Designing a minibinder for a Duganella DUF4351 protein

The binder covers a mostly helical surface on a DUF4351 domain-containing protein from Duganella, where a hydrophobic patch lies beside a cluster of arginines. All structures and outcomes here are computed, with nothing measured in a lab.

Target: MTFSFGTAKLLDYVTDMEALESSDNPIAWVTLAHALTQRARHDADKLYVAKRHLTQLLFMHGWRERRIIVLFDVINWMMTLPEPYERRYLEEVIWLAKEGGMKKLFNPLEQMLINDGIKIGLERGIEQGIERGMERGIEQGLAQGRKEGATAILERQLVRRFGPLPPVVSDKLAKASLAQVEVWSDALVTAQSLKQLFHEEFPSGRQ

Starting binder, 69 residues: SEIIELLKYIVKAIMILAGEADDDDDKEEVKKDIRNAIKLIDEFKKEGDPEYNKDFDKFKEELQKKLNQ

Here is the predicted structure of the unmutated complex.
Amino acid sequence: MTFSFGTAKLLDYVTDMEALESSDNPIAWVTLAHALTQRARHDADKLYVAKRHLTQLLFMHGWRERRIIVLFDVINWMMTLPEPYERRYLEEVIWLAKEGGMKKLFNPLEQMLINDGIKIGLERGIEQGIERGMERGIEQGLAQGRKEGATAILERQLVRRFGPLPPVVSDKLAKASLAQVEVWSDALVTAQSLKQLFHEEFPSGRQ
Amino acid sequence: SEIIELLKYIVKAIMILAGEADDDDDKEEVKKDIRNAIKLIDEFKKEGDPEYNKDFDKFKEELQKKLNQ
């Protein structure tokens, strides 16, 4: 007789994933980890997403650091990530522990997660990732600030010359690029109407 | 089986937690986890998997020994 659990495989037991996720019972967390590992089986992307999710839940349950460290060992026994995903995952775990203020966890975590080359590379990778994220954010913020500033000046000048703007004009200014706002700003020097500036008819009020 | 693999992970985690317990609150949390694991084993036994009953009894015995310490 070939045994199966009939209607009751482990995955069938964990069909109520939401209840497992919300439980304060570490056995529920281990059950969830096993179920997600089985569902991800040979898909590295799914395994990475599952491991990241489980790790986030681990920090969210309010458990003491000692319990978190033990359960972190369990997830690492269950879920082996390919090298590119493993590095990304470790960088995320260090970031989560840092944000959570878990100094006790961070020291034992370093000893458990880092061997000779990984610790140095992980620290450099986190520092470089923060620096690159800040650089991108600064660049995006400066570009957005330049566009917003130029738009505000143009809008003020339009109101001074032509009175309150139709909503369609305000919408055009909000959606325009910096380059387009600069073109309109230059054209304003000689424009005699909103129609001339935007090449469109607008509902007119008094003027 | 998948259930036996799950129980191996659970028992291993509990044994490590028990070894790390150093105050009365930690020890009571471990005892609660042991009792929950025993209940889970009893639920699996109810499903009529007689091939694994010896493995279930072995896991239960290990957990009960730790509970009595």

Residues are the binder's unless assigned to the target. Each design edits the current lead, initially this starting binder.

Is I10→W/E29→Q/E43→W bad news for predicted binding?

Result: Yes, and no reliable complex emerges. I10 in helix 1 rests on target I27 and V30, where tryptophan may be too bulky. In helix 2, glutamine removes the charge pairing E29 with target R67, while E43 has no steady contact to lose.

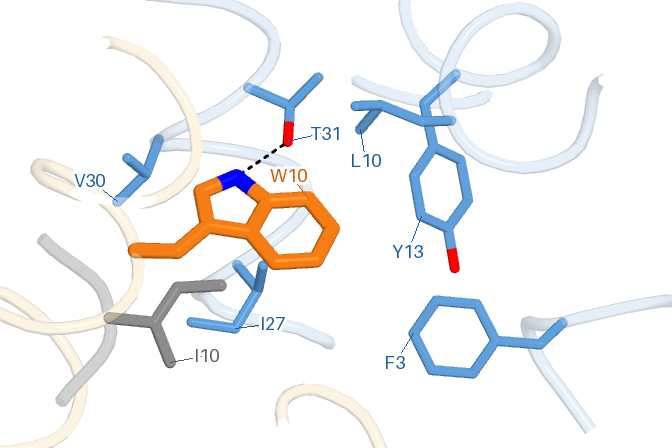
I10→W near target I27, V30 and T31, with the old side chain gray, the new one orange and target residues blue. In every panel, a dashed line is a polar contact in that particular model; the text goes by what most predictions agree on, which may be fewer bonds.

Is D33→E/E43→Y a weaker or stronger partner for the target?

Result: Weaker, by prediction. D33 in helix 2 lies against target P26 and forms a salt bridge with target R67. The variant cannot be placed confidently, so its contacts are unknown.

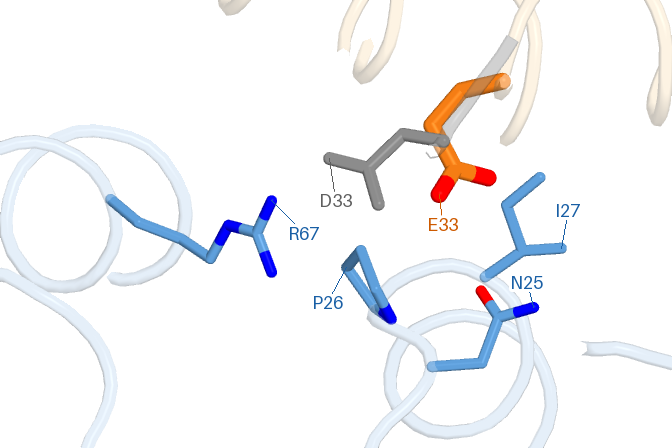
D33→E beside target P26 and R67.

Does D33→E alone hurt or help?

Result: It hurts predicted binding, again leaving the pose uncertain. Glutamate keeps the charge and adds one carbon, so length seems to matter in this lead, though the contacts do not show why.

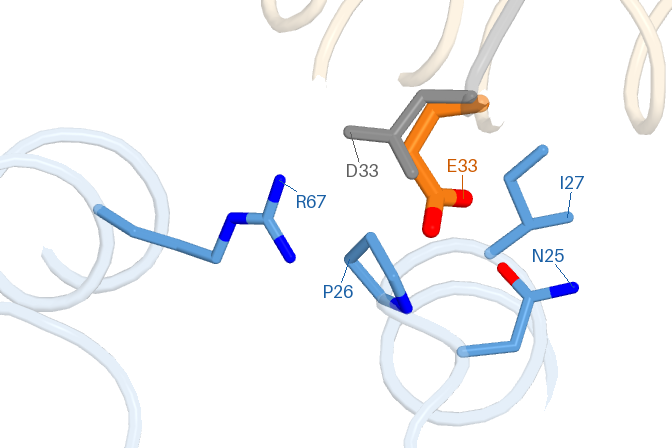
D33→E laid onto the earlier pose, near target P26 and R67.

Is D22→E/N36→D worth making?

Result: Probably, yes; a large gain is predicted, and this becomes the current lead. In the loop, E22 keeps the salt bridge to target R66 and also lies against it. In helix 2, D36 hydrogen-bonds to target N25, which N36 only grazed. The binder shifts, and D26 stops packing against target R64. Either edit could supply the gain.

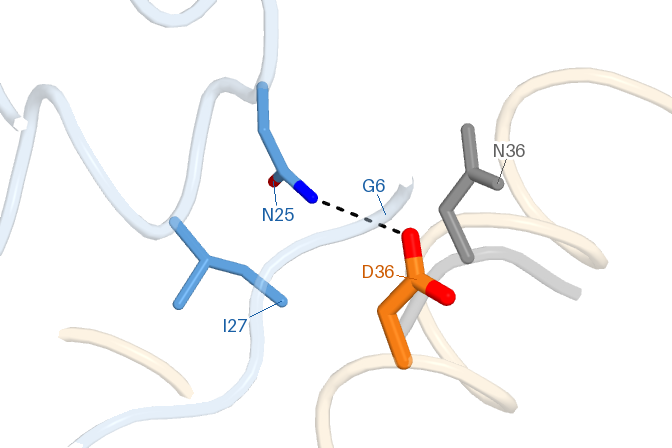
N36→D near target N25 and I27.

Would E22→W/A37→M bind better or worse than the current lead?

Result: Far worse in the prediction, with no dependable pose. Tryptophan cannot keep the salt bridge to target R66, and methionine may crowd target I27, which A37 in helix 2 just brushes.

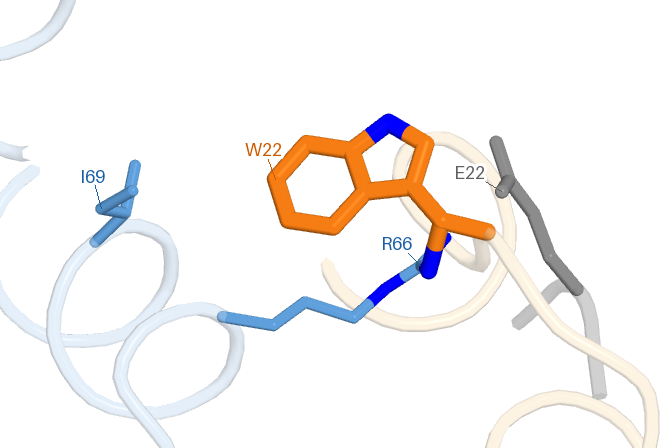
E22→W near target R66 and I69.

Does D26→E/K58→I enhance binding?

Result: Yes, predicted binding improves, and both edits are kept. E26 in helix 2 retains salt bridges to target R64 and R66 and restores packing against that R64, plausibly through its longer reach. Position 58 in helix 3 has no steady target contact before or after. Elsewhere, I3 and F44 meet target L10, and E47 meets target K9.

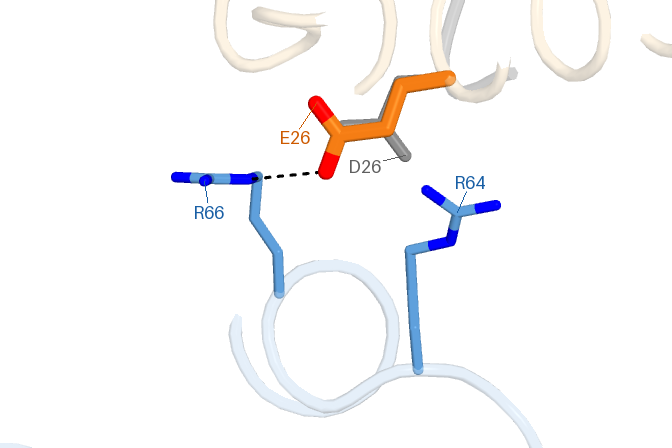
D26→E beside target R64 and R66.

Is A13→R/E22→T bad news for binding?

Result: Yes, a large loss is predicted, and the pose is unresolved. A13 in helix 1 lightly touches target V30, V70 and V74, a hydrophobic setting likely to resist a long, charged side chain. Threonine also removes the loop charge paired with target R66.

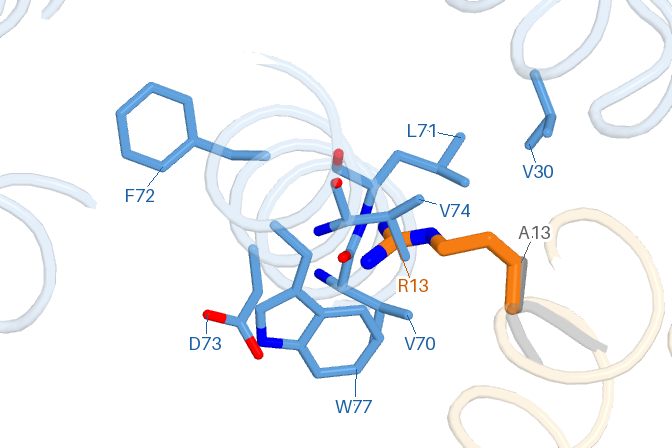
A13→R laid onto the earlier pose, among target V30, V70 and V74.

Is E26→R/F44→Y a weaker or stronger partner?

Result: Much weaker, the prediction suggests, with no trustworthy placement. Arginine at 26 probably repels target R64 and R66. Tyrosine also adds a hydroxyl to the helix 2 ring that rests on target L10.

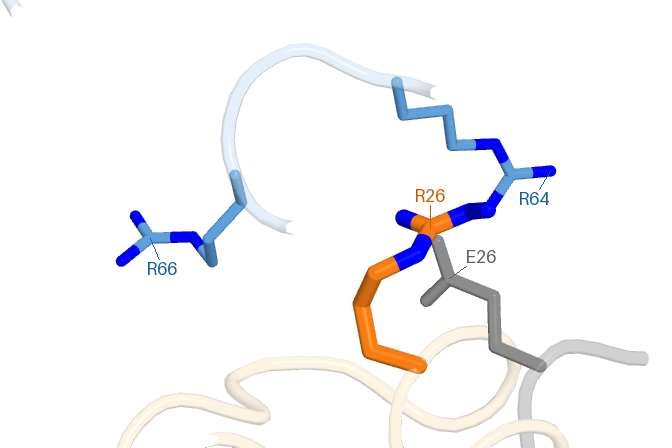
E26→R beside target R64 and R66.

Does E26→Q hurt or help?

Result: It hurts predicted binding badly, leaving no convincing complex. Glutamine is about the size of glutamate but cannot form salt bridges with target R64 and R66, so this single edit points to the negative charge as what matters.

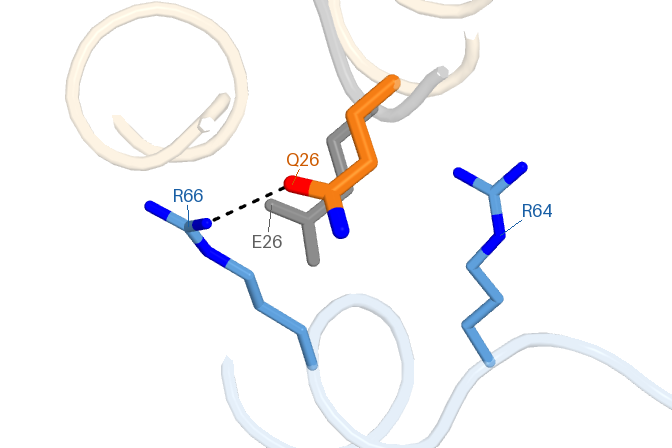
E26→Q beside target R64 and R66.

Is Y9→W worth making?

Result: Probably, yes; a gain is predicted, and W9 joins the current lead. In helix 1, tyrosine rests on target M78, while tryptophan spans target W77 and M78. The broader ring seems to cover this hydrophobic surface better, although the binder shifts and loses contacts from L6 to target V30 and from E47 to target K9.

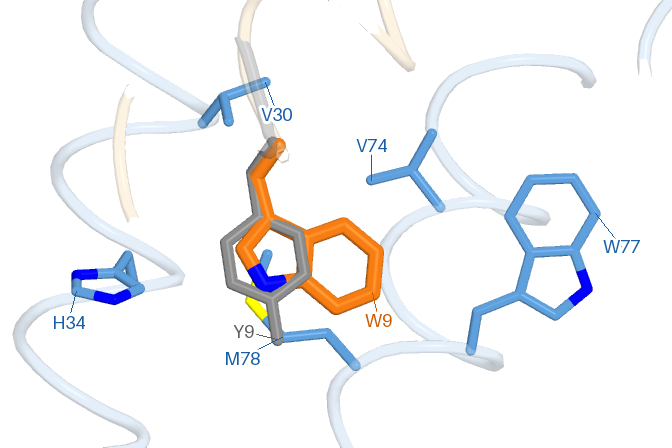
Y9→W near target W77 and M78, with the old binder laid onto the new pose.

Would A13→E/E26→V bind better or worse than the current lead?

Result: Far worse, as modelled, and its placement is uncertain. Glutamate would bring a charge among hydrophobic target V30, V70, L71 and V74, while valine gives up the salt bridge to target R66. Either could explain the drop.

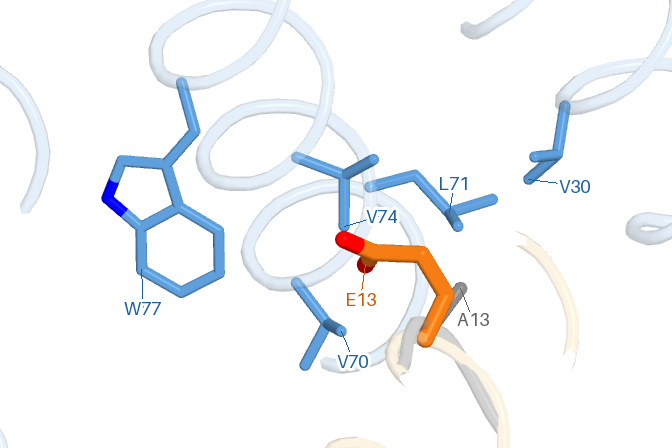
A13→E laid onto the earlier pose, among target V30, V70, L71 and V74.

Does D33→E/E43→Y enhance binding in the current lead?

Result: No, predicted binding is about the same, and neither edit is kept. E33 preserves the contacts with target P26 and R67. Y43 settles against target L11, whereas E43 only skimmed target L10. In the shifted pose, E26 pairs with target R64 and E29 packs against target R67. This pair hurt the starting binder, so its effect appears to depend on the surrounding interface.

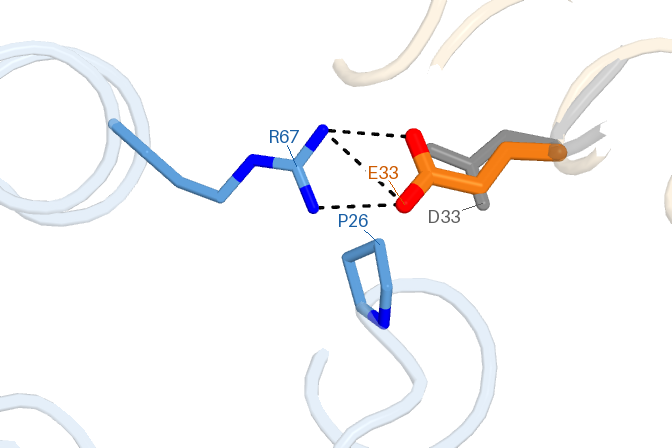
D33→E near target P26 and R67, with the old binder laid onto the new pose.

Is D36→E/A37→R/F44→Y bad news for binding?

Result: Yes, predicted binding falls steeply. E36 loses the hydrogen bond to target N25, and R37 presses on target I27. The ring at 44 moves from target F5 to target K9 and L10, hydrogen-bonding to the backbone there. As the binder shifts, E26 trades target R66 for R64, and helix 1 rearranges its hydrophobic contacts. The new contacts apparently do not repay the losses.

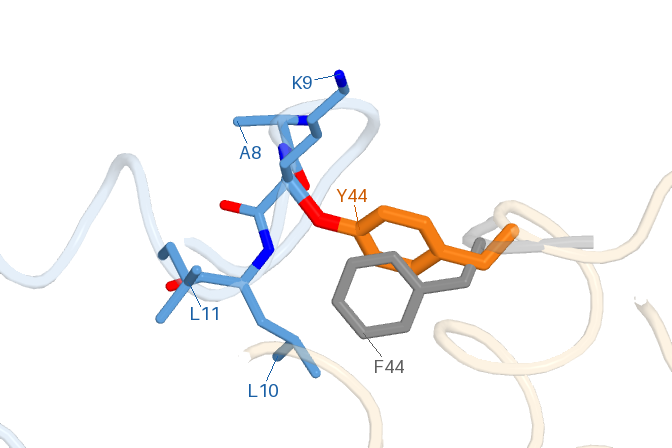
F44→Y near target A8, K9 and L10, with the old binder laid onto the new pose.

Is W9→F/K12→N/I58→N a weaker or stronger partner?

Result: Far weaker, by prediction. F9 still reaches target W77 and M78 and adds target H34, but N12 loses the packing that lysine made against target W77. I16 also leaves that ring as the pose shifts, and position 58 still has no steady contact. Uncovering target W77 is a plausible cause, though no edit is isolated.

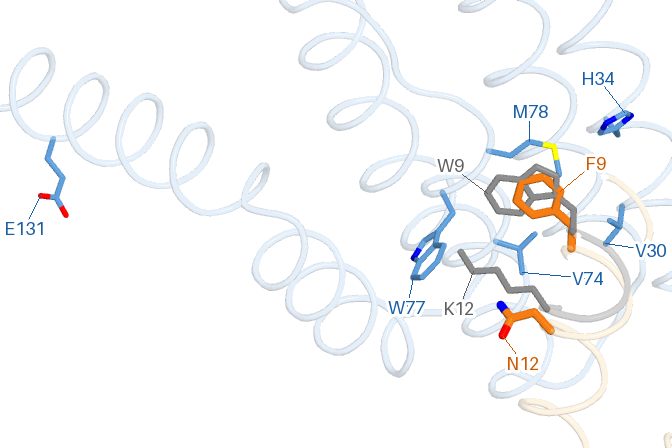
W9→F/K12→N near target H34, W77 and M78.

Does E5→K/E62→Y hurt or help?

Result: It hurts predicted binding. Position 5 in helix 1 only grazes target H34 either way, and position 62 in helix 3 has no steady contact. E2 even gains hydrogen bonds to target H34 and Q38, so the contacts do not explain the loss.

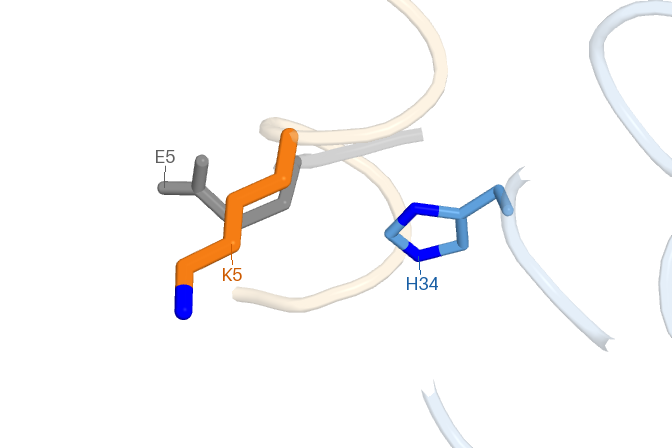
E5→K beside target H34.

Is I3→L/F59→V worth making?

Result: Probably not; binding is predicted to fall sharply. I3 in helix 1 sits against target F3 and F5, contacts that leucine loses. The binder shifts, and I10 leaves target V30. Neither residue at 59 in helix 3 steadily contacts the target, but valine might loosen the binder's own packing.

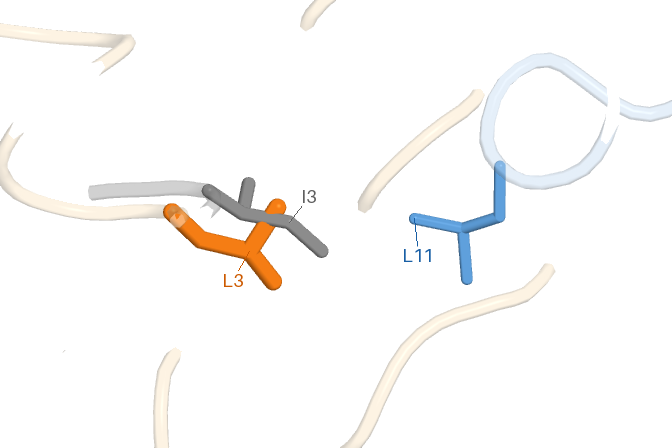
I3→L near target L11, with the old binder laid onto the new pose.

Would L6→N/I16→L/D33→E bind better or worse than the current lead?

Result: Better in the prediction, and all three edits are kept. Each retains its partners: N6 has target T31 and H34, L16 has target V70 and W77, and E33 has target P26 and R67. A shift brings L17 onto target L71 and pairs E26 with target R64, while E29 loses its bridge to that arginine and E20 stops packing against target R66. The gain may reflect this overall fit, and no single edit can be credited.

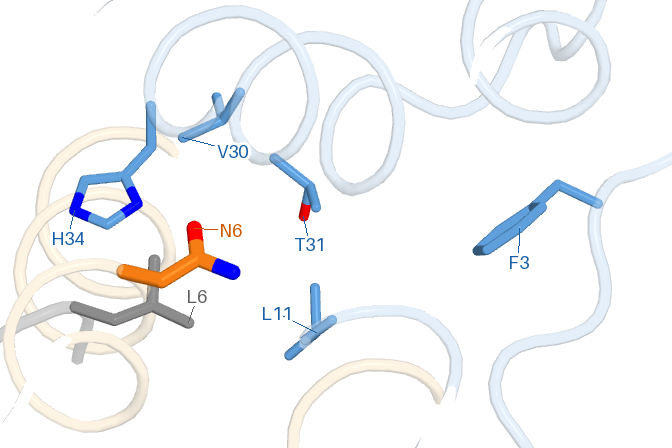
L6→N near target T31 and H34.

This last design is the best overall, predicted to bind far better than the start. It carries L6→N/Y9→W/I16→L/D22→E/D26→E/D33→E/N36→D/K58→I.

Final binder: SEIIENLKWIVKAIMLLAGEAEDDDEKEEVKKEIRDAIKLIDEFKKEGDPEYNKDFDIFKEELQKKLNQ

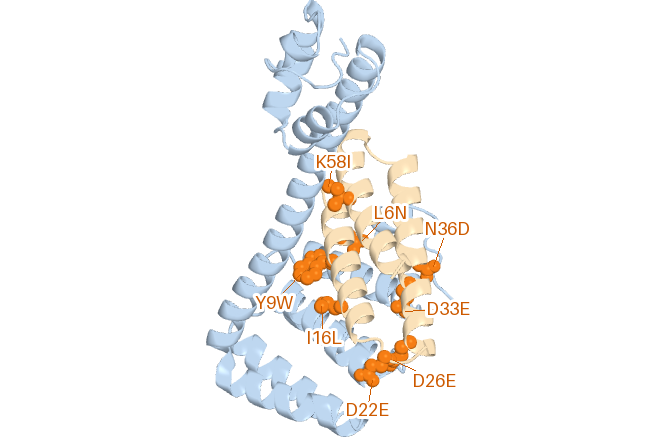
The whole final complex, with the target pale blue, the binder pale orange and side chains that differ from the start as orange spheres.

The predictions favor a first helix that covers the target's hydrophobic patch. That means a broad aromatic at 9 against target V74, W77 and M78, aliphatic residues at 10, 14, 16 and 17, and a long side chain such as lysine at 12 along target W77.

They also favor acids at 22, 23, 26, 29 and 33 facing target R64, R66 and R67, with the clearest evidence at 26. Aspartate at 36 suits target N25, while the preferred acid length at 33 depends on context. Above all, the predictions argue against removing the charge at 26. Less certainly, because the edits came in groups, they disfavor losing the acids at 22 or 29, putting tryptophan at 10, shortening K12, and replacing the small alanines at 13 and 37 with large or charged residues.